# Reading the interface between a minibinder and RecU

The target is the Holliday junction resolvase RecU: MSYANRGKWLESVITHVNQIYEMNNKAIIRKVPTDINYNTRTGKAFFKAKGMVDFVGISNGKMIAFDAKNTKGKSIPFNNIQPHQVDYLQKIKAHGGAAFLLIYFERYQELYALDIDEYVGLEETLDRKSIPYSYFENIEPVQSRNGIAFDYLDIM

The starting design is a minibinder of 64 residues: MLTPRQRARRRRRLEGYLDAARFNLGEIRAARRSPLPRREKRELIRYYRKFLRFAIELYRRTRR

Co-folded model of the target and the binder:
Amino acid sequence: MSYANRGKWLESVITHVNQIYEMNNKAIIRKVPTDINYNTRTGKAFFKAKGMVDFVGISNGKMIAFDAKNTKGKSIPFNNIQPHQVDYLQKIKAHGGAAFLLIYFERYQELYALDIDEYVGLEETLDRKSIPYSYFENIEPVQSRNGIAFDYLDIM
Amino acid sequence: MLTPRQRARRRRRLEGYLDAARFNLGEIRAARRSPLPRREKRELIRYYRKFLRFAIELYRRTRR
């Protein structure tokens, strides 16, 4: 069962929610393959799409881009997100898209959407190598709405 | 040990998962009563059952 396999649970959750969004005609959001570039000479996909994030899509003419991360601890380390992924998300935001991180705290069973510019601001201002859970205690976690258990687009 | 705030948030999540389950169960029942062709009816029920099971799994995982 893929749900029992380590850290794949969050990806599975997001995939289920994305299927609901697509069925309801709210959004089309796809996981970006980690190893997809195609080599026509060998017939093998061997390149990664550099500078992209885990999920990209569109809703109401607006580009959606985000990374999904989980932590077992009481904080989310800044080094869990690659600099080029942050750069990509900021560029999407600058072009008018929605760009964010989905952060799952396994310890608290809570999912948070964090705008990429707010993430960068925290990295610049916190005297820490991680964002503590206490920061998120003043933010509402992603809610269940309209038959969607993790309605992560609702808080954008 | 969860704080009072964390317990309140957990209760809201559990309620939300139950509401999601009830919503999908209602859609299954509505699809069964609908005048849709049999094939379309089966496809719709299959999707709502998938979402219903997913909501129940989230409920059980959070309740642990």
């Amino acid at each position: 069962m893929s749900y029992a396999n380590r850290g794949k649970w969050l990806e599975s959750v997001i995939t289920h929610v994305n299927q609901i969004y697509e069925m309801n005609n709210k959004a089309i959001i796809r996981k970006v393959p980690t190893d997809i570039n195609y080599n026509t000479r060998t017939g093998k996909a061997f390149f990664k799409a550099k500078g992209m994030v885990d999920f990209v899509g569109i809703s109401n003419g607006k580009m959606i881009a985000f990374d999904a991360k989980n932590t077992k601890g009481k904080s989310i380390p800044f080094n869990n997100i690659q600099p080029h992924q942050v750069d990509y998300l900021q560029k999407i935001k600058a072009h008018g898209g929605a760009a964010f991180l989905l952060i799952y705290f396994e310890r608290y069973q809570e999912l948070y959407a964090l705008d990429i510019d707010e993430y960068v601001g925290l990295e610049e201002t916190l005297d820490r190598k991680s964002i503590p859970y206490s920061y998120f205690e003043n933010i509402e976690p992603v809610q269940s709405r309209n038959g969607i258990a993790f309605d992560y687009l609702d808080i954008m | 040990m969860l704080t009072p705030r964390q317990r309140a948030r957990r209760r809201r999540r559990l309620e939300g998962y139950l509401d999601a389950a009830r919503f999908n169960l209602g859609e299954i029942r509505a699809a069964r009563r609908s005048p849709l062709p049999r094939r379309e009816k089966r496809e719709l029920i299959r999707y709502y059952r998938k979402f219903l099971r997913f909501a129940i799994e989230l409920y059980r995982r959070t309740r642990r």

The binder has two helices joined by a loop. The first runs along the target's strands and loops, from the acidic E110 and E140 to the small residues G147 and A149. The second lies against a target helix that presents W9, V13, H16, I20 and M23, a largely hydrophobic face.

All structures and binding effects here are model predictions, and experiments might show otherwise. Each step alters the best design so far, the incumbent, and is judged against it. Changes always refer to binder residues.

## The connecting loop and the second helix

Does P37S weaken binding?

Prediction: No, binding looks essentially unaffected. Position 37 lies in the binder's loop, where neither proline nor serine keeps a steady contact with the target. Serine allows the backbone more freedom, but that seems to matter little here. The starting design remains the incumbent.

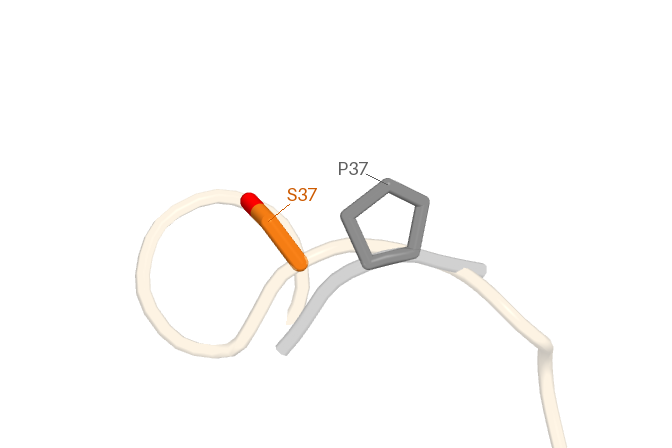
P37S, with no target residue near enough to draw; close-ups show the old side chain in gray, the new in orange and target residues in blue. These views use one predicted model apiece and draw its polar contacts as dashes; the text counts only contacts that most of the models share.

Is F54E positive, negative or null for affinity?

Prediction: Negative, most likely. F54, on the binder's second helix, rests against target V13 and H16. With glutamate, the model finds no reliable pose. A reasonable inference is that a charged group, which is costly to take out of water, is a poor substitute for a ring on this surface. F54 stays.

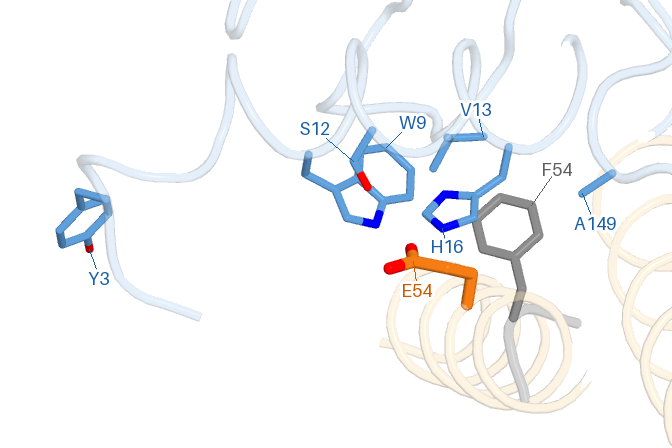
F54E, with target residues including W9, V13, H16 and A149.

Y47F would impair recognition of the target. True?

Prediction: True, recognition would be impaired. Y47, also on the binder's second helix, leans on target M23. Phenylalanine keeps the ring and drops only the hydroxyl, yet the pose becomes uncertain. The contacts do not explain the loss, and the change is set aside.

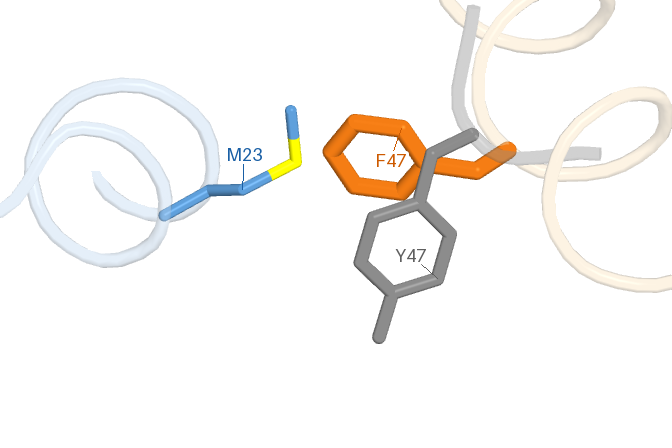
Y47F beside target M23.

## The helices beside target S144, F150 and M23

What do G16L and Y48V together do to binding?

Prediction: They weaken it. G16, on the binder's first helix, just grazes target S144, while Y48, on the second, lies against target M23. The variant cannot be placed with confidence. Leucine may crowd a close approach, or valine may be too short to replace the ring, but this step cannot separate the two. Neither is kept.

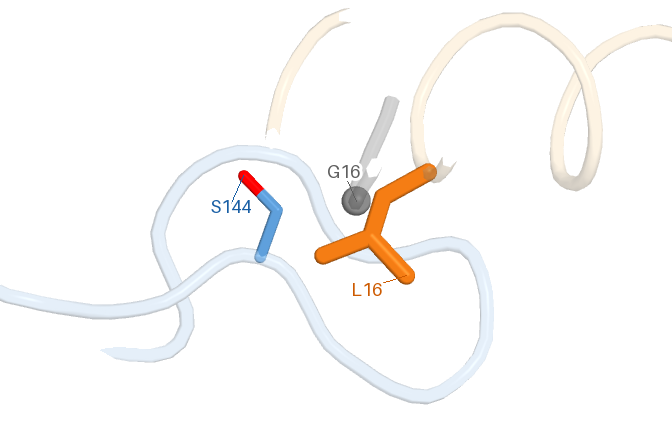
G16L beside target S144.

Can you tell whether Y17F damages the interface?

Prediction: It likely benefits binding. On the binder's first helix, Y17 touches target A149, whereas F17 reaches both A149 and F150. Elsewhere, binder F54 picks up target V17, and binder N24 loses its hydrogen bond to the backbone of target G147. Plausibly a ring without a polar hydroxyl settles more easily into this nonpolar patch. The Y17F design becomes the incumbent.

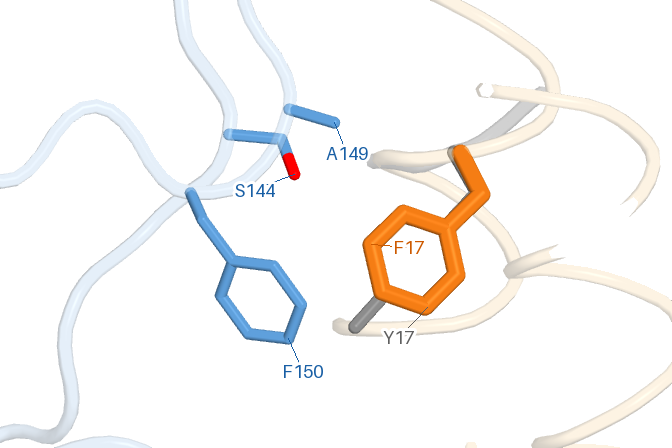
Y17F with target S144, A149 and F150.

Were the binder to carry G16Q, how would it fare against the target?

Prediction: Likely worse than the incumbent. Glycine, which has no side chain, only brushes target S144, and the glutamine variant is too uncertain in its pose for new contacts to be read. There may be little room where the first helix passes this target loop. G16 stays.

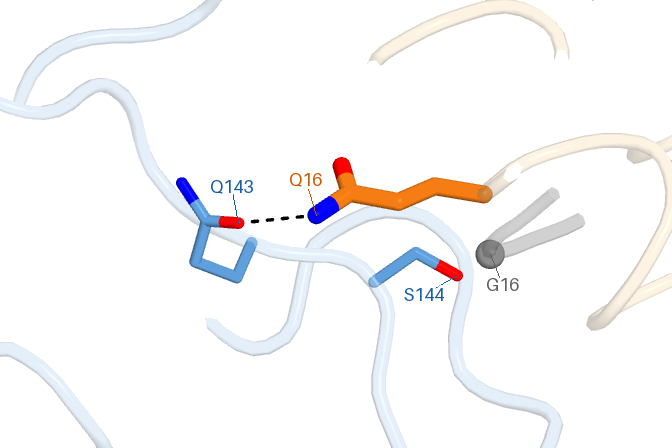
G16Q with target Q143 and S144.

## The first helix and the target's strands

Does R13Y weaken binding?

Prediction: No, it strengthens binding greatly. R13, on the binder's first helix, forms a salt bridge with target E110, rests on Q109 and hydrogen bonds to the backbone of Y108 and Q109. Tyrosine gives these up to pack against target E110 and F150 and to hydrogen bond with the backbone of L111 and V142. Binder A20 also gains contact with target A149.

Why might that trade pay? A salt bridge near the surface competes with water, and a flexible arginine loses freedom when pinned down. Tyrosine offers a rigid ring for packing, tipped with a hydroxyl that can both donate and accept hydrogen bonds, and this site appears to use both. R13Y joins Y17F in the incumbent.

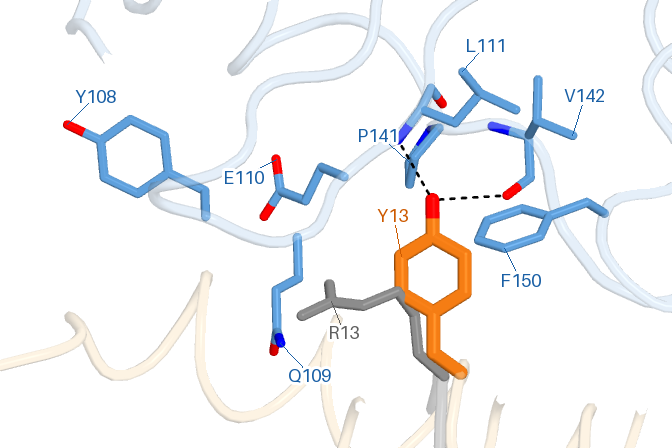
R13Y among target residues including Q109, E110, L111, V142 and F150.

## The second helix against the target helix

Would you rate Y47I with E57D as positive, negative or null for affinity?

Prediction: Positive, most likely. Both sit on the binder's second helix. Isoleucine keeps the contact that tyrosine makes with target M23, and neither acid at position 57 holds a steady contact. Binder K50 stops packing against target H16.

A branched aliphatic side chain is a reasonable partner for methionine, but the contacts do not account for the gain, and neither change can take the credit alone. Both are carried forward. Despite the result for Y47F, then, a hydroxyl at position 47 does not seem essential.

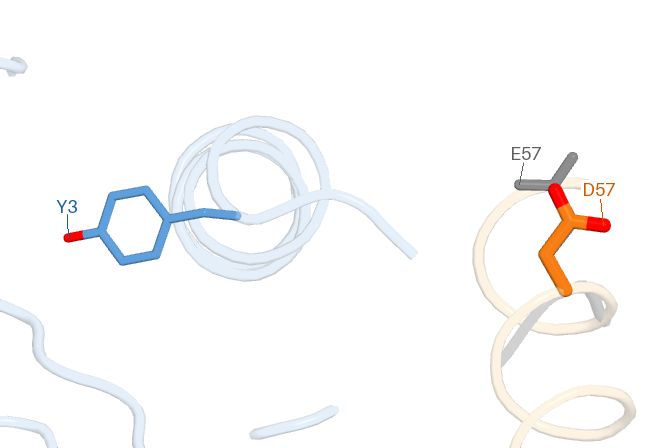
E57D near target Y3.

F51Y would impair recognition of the target. Is that so?

Prediction: Yes, recognition would suffer. In the incumbent, F51 on the second helix lies against target Q19 and I20. Tyrosine keeps both and adds target M23, so touching more of the target is no guarantee of improvement. Its hydroxyl gains no hydrogen bond to the target and may be partly shielded from water without compensation. F51 stays.

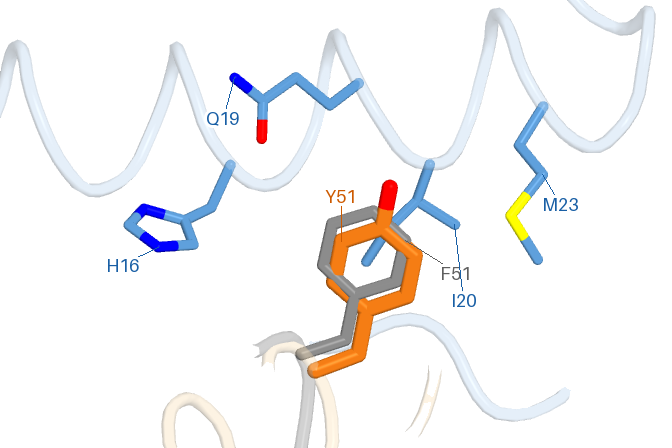
F51Y with target H16, Q19, I20 and M23.

What does F54V do to binding?

Prediction: It weakens binding sharply. The binder's F54 now spans target V13, H16 and V17. Valine retains V13 and H16 but misses V17, and binder K50 loses its hydrogen bond to target Q19. Since valine is also hydrophobic, the position seems to need the size and reach of the ring as well. The incumbent keeps F54.

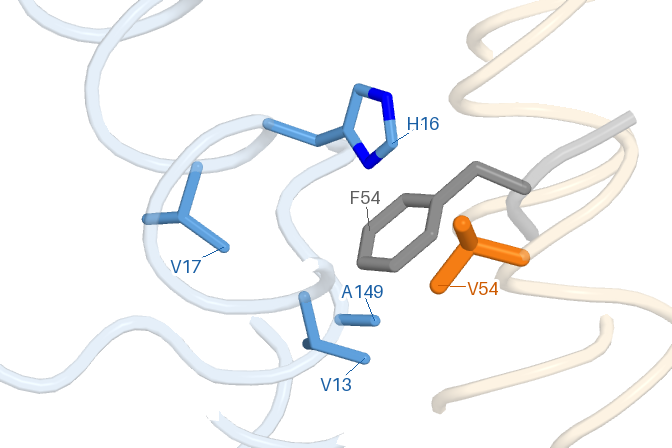
F54V with target V13, H16, V17 and A149.

## Positions in light contact or out of contact

If the binder carried G16Q and L44K, how would it compare with the incumbent?

Prediction: Likely far worse. Glutamine turns glycine's glancing contact into hydrogen bonds with target Q143 and the backbone of S144. On the second helix, lysine settles against target M23, which leucine hardly reaches. Binder F17 gains target S144, and binder K50 and F51 both gain target H16.

Against these gains, binder Y13 loses its hydrogen bond to the backbone of target L111, and binder F54 loses target V17. The new contacts may come at the expense of more valuable ones. The pair is dropped.

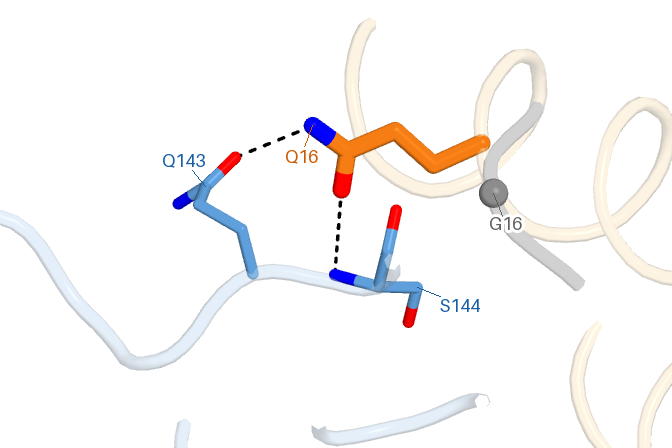
G16Q, made together with L44K, beside target Q143 and S144.

And how would the present incumbent fare with G16Q alone?

Prediction: Likely far worse than without it. Where glycine skims target S144, glutamine packs against Q143 and S144 and hydrogen bonds to Q143 and the S144 backbone. Nothing is lost elsewhere, so the contacts leave the result unexplained, though crowding remains a possibility. L44K is evidently not needed for a large predicted loss. G16 stays.

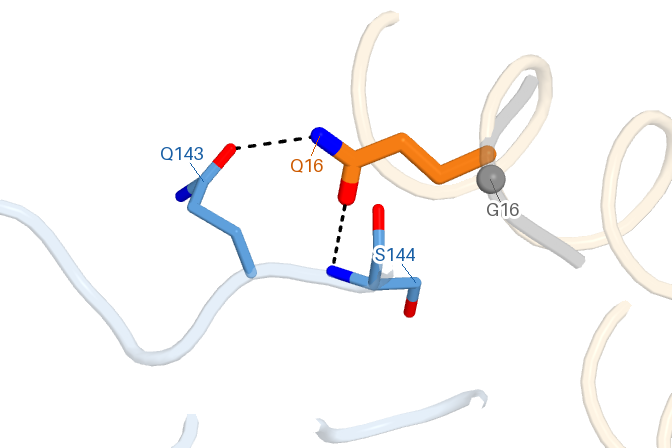
G16Q alone, with target Q143 and S144.

Does R39A weaken binding?

Prediction: No, binding looks about the same. Position 39 lies near the start of the binder's second helix, and neither arginine nor alanine engages the target steadily. That probably explains why removing a long, charged side chain matters so little. The incumbent is unchanged.

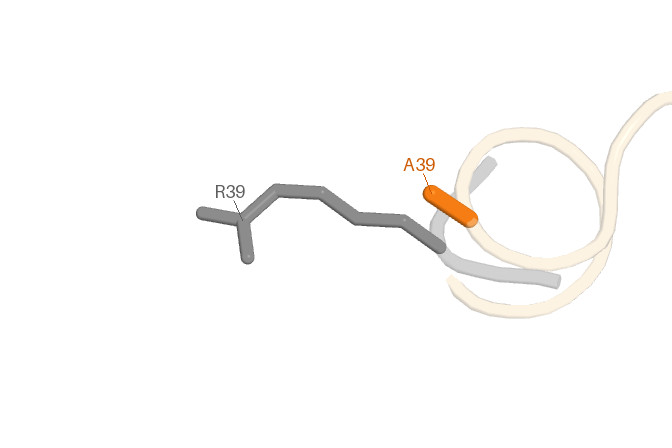
R39A, with no target residue close enough to be drawn.

## The first helix near target Y108 and E110

Is the reversal Y13R positive, negative or null for affinity?

Prediction: Strongly negative, most likely. Arginine recovers its salt bridge with target E110, its packing on Q109 and its bonds to the backbone of Y108 and Q109. Gone are tyrosine's packing against target E110 and F150 and its bonds to the backbone of L111 and V142. The comparison now favors tyrosine in both directions, and Y13 stays.

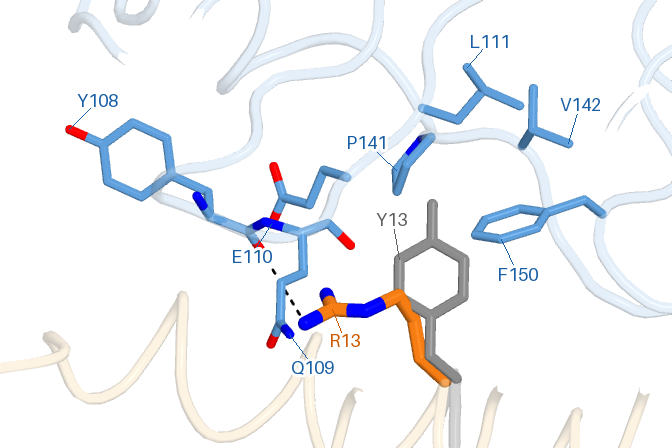
Y13R among target residues including Y108, Q109, E110, L111, V142 and F150.

Combining Q6A with Y13R would impair recognition. True?

Prediction: True, and severely so. Alanine, early in the first helix, gives up glutamine's contact with target Y108. Arginine replaces tyrosine's interactions with a salt bridge to target E110 and a bond to the Q109 backbone. Binder N24 regains the backbone of target G147, and binder K50 regains target H16. Because Y13R alone brings a large predicted loss, the cost of Q6A is unclear. Neither is kept.

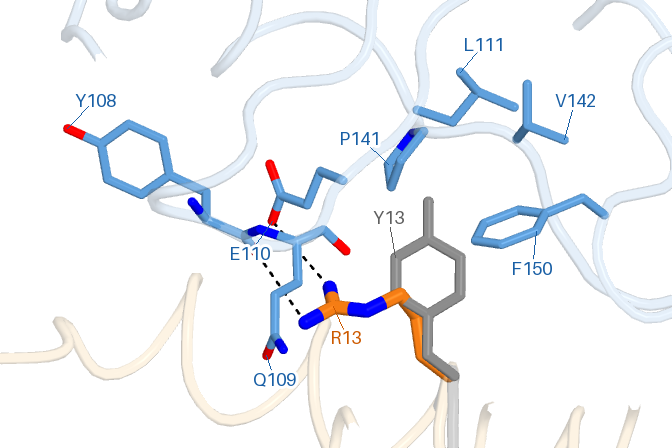
Y13R, made together with Q6A, among target residues including Y108, Q109, E110 and F150.

## Contacts along both helices

What do R5Y and K50F together do to binding?

Prediction: They weaken it greatly. R5, on the binder's first helix, hydrogen bonds to the backbone of target E137, and K50, on the second, to target Q19. With both replaced, no dependable pose emerges. Stiff rings may be poor stand-ins for long, flexible hydrogen bond donors, but either change could be responsible. R5 and K50 remain.

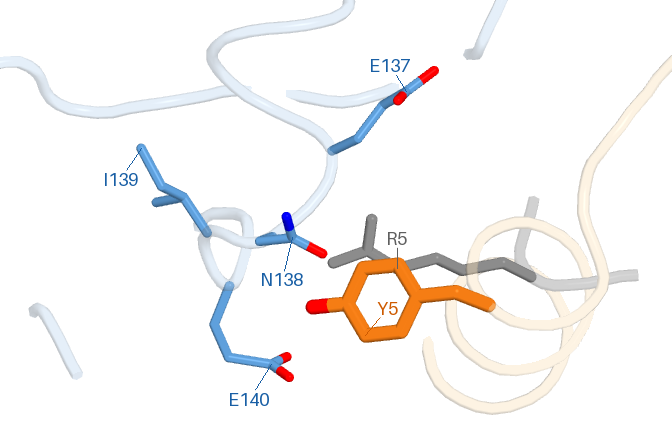
R5Y with target E137, N138, I139 and E140.

Could you say whether R5L with F54M damages the interface?

Prediction: Yes, binding likely suffers. Leucine rests on target E137 but cannot make arginine's hydrogen bond. Methionine covers target V13 and H16 but, like valine, misses V17. Binder R9 gains packing on target E110, and binder K50 on target H16. The lost bond, the lost ring or both may outweigh these additions, and the incumbent stands.

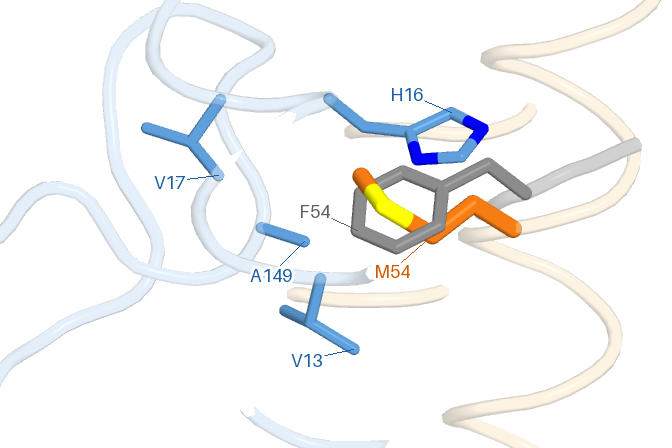
F54M with target V13, H16, V17 and A149.

Were the binder to carry F17I, how would it fare?

Prediction: Likely far worse than the incumbent. The binder's F17 lies against target A149 and F150, while the isoleucine variant has no trustworthy pose. Given the earlier result for tyrosine, the patch seems to prefer a side chain that is both aromatic and nonpolar. F17 stays.

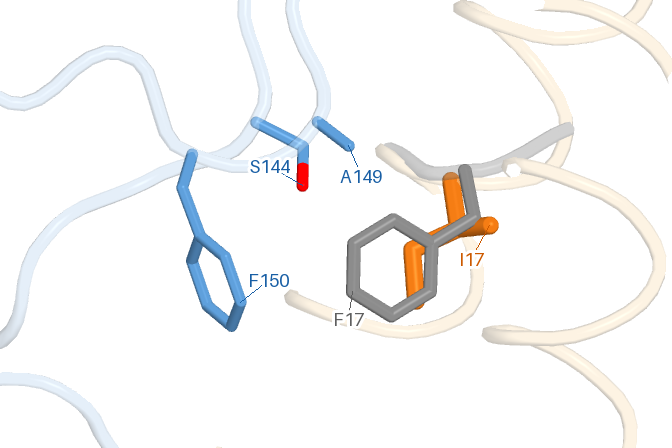
F17I with target S144, A149 and F150.

## The whole interface

The best design overall carries R13Y, Y17F, Y47I and E57D. It is predicted to bind far better than the starting design, and its interface is modelled with confidence.

Its sequence is: MLTPRQRARRRRYLEGFLDAARFNLGEIRAARRSPLPRREKRELIRIYRKFLRFAIDLYRRTRR

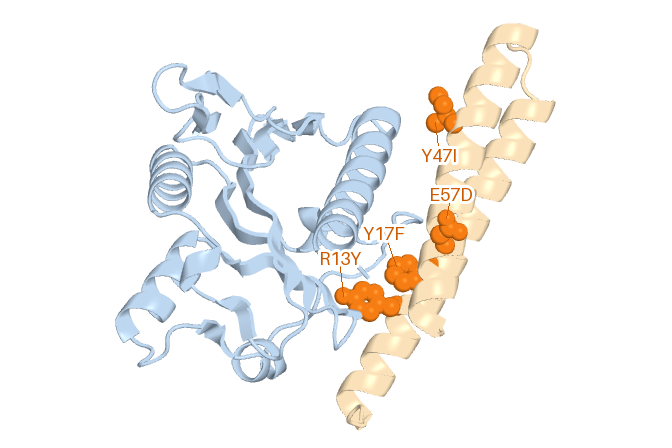
The final complex, with the target in pale blue, the binder in pale orange and the side chains that differ from the start as orange spheres.

So what does RecU want from a binder? On the first helix, the predictions favor tyrosine at position 13, bonding to the backbone of target L111 and V142, and phenylalanine at 17, with both rings against target F150. They favor glycine at 16, beside the target loop. Binder R9 and R12 pair with target E110 and E140, although no step tests them.

On the second helix, they favor phenylalanine at 51, against target Q19 and I20, and at 54, across target V13, H16 and V17. Binder I47, favored in company with D57, joins Y48 against target M23. Keeping the binder's hydrogen bond donors R5 and K50 looks prudent, though that evidence comes only from paired changes.

Binder positions 37 and 39 tolerate the substitutions tried. The changes to avoid, on these predictions, are arginine at 13, glutamine at 16, isoleucine at 17, phenylalanine at 47, a ring hydroxyl at 17 or 51, and a small or acidic side chain at 54.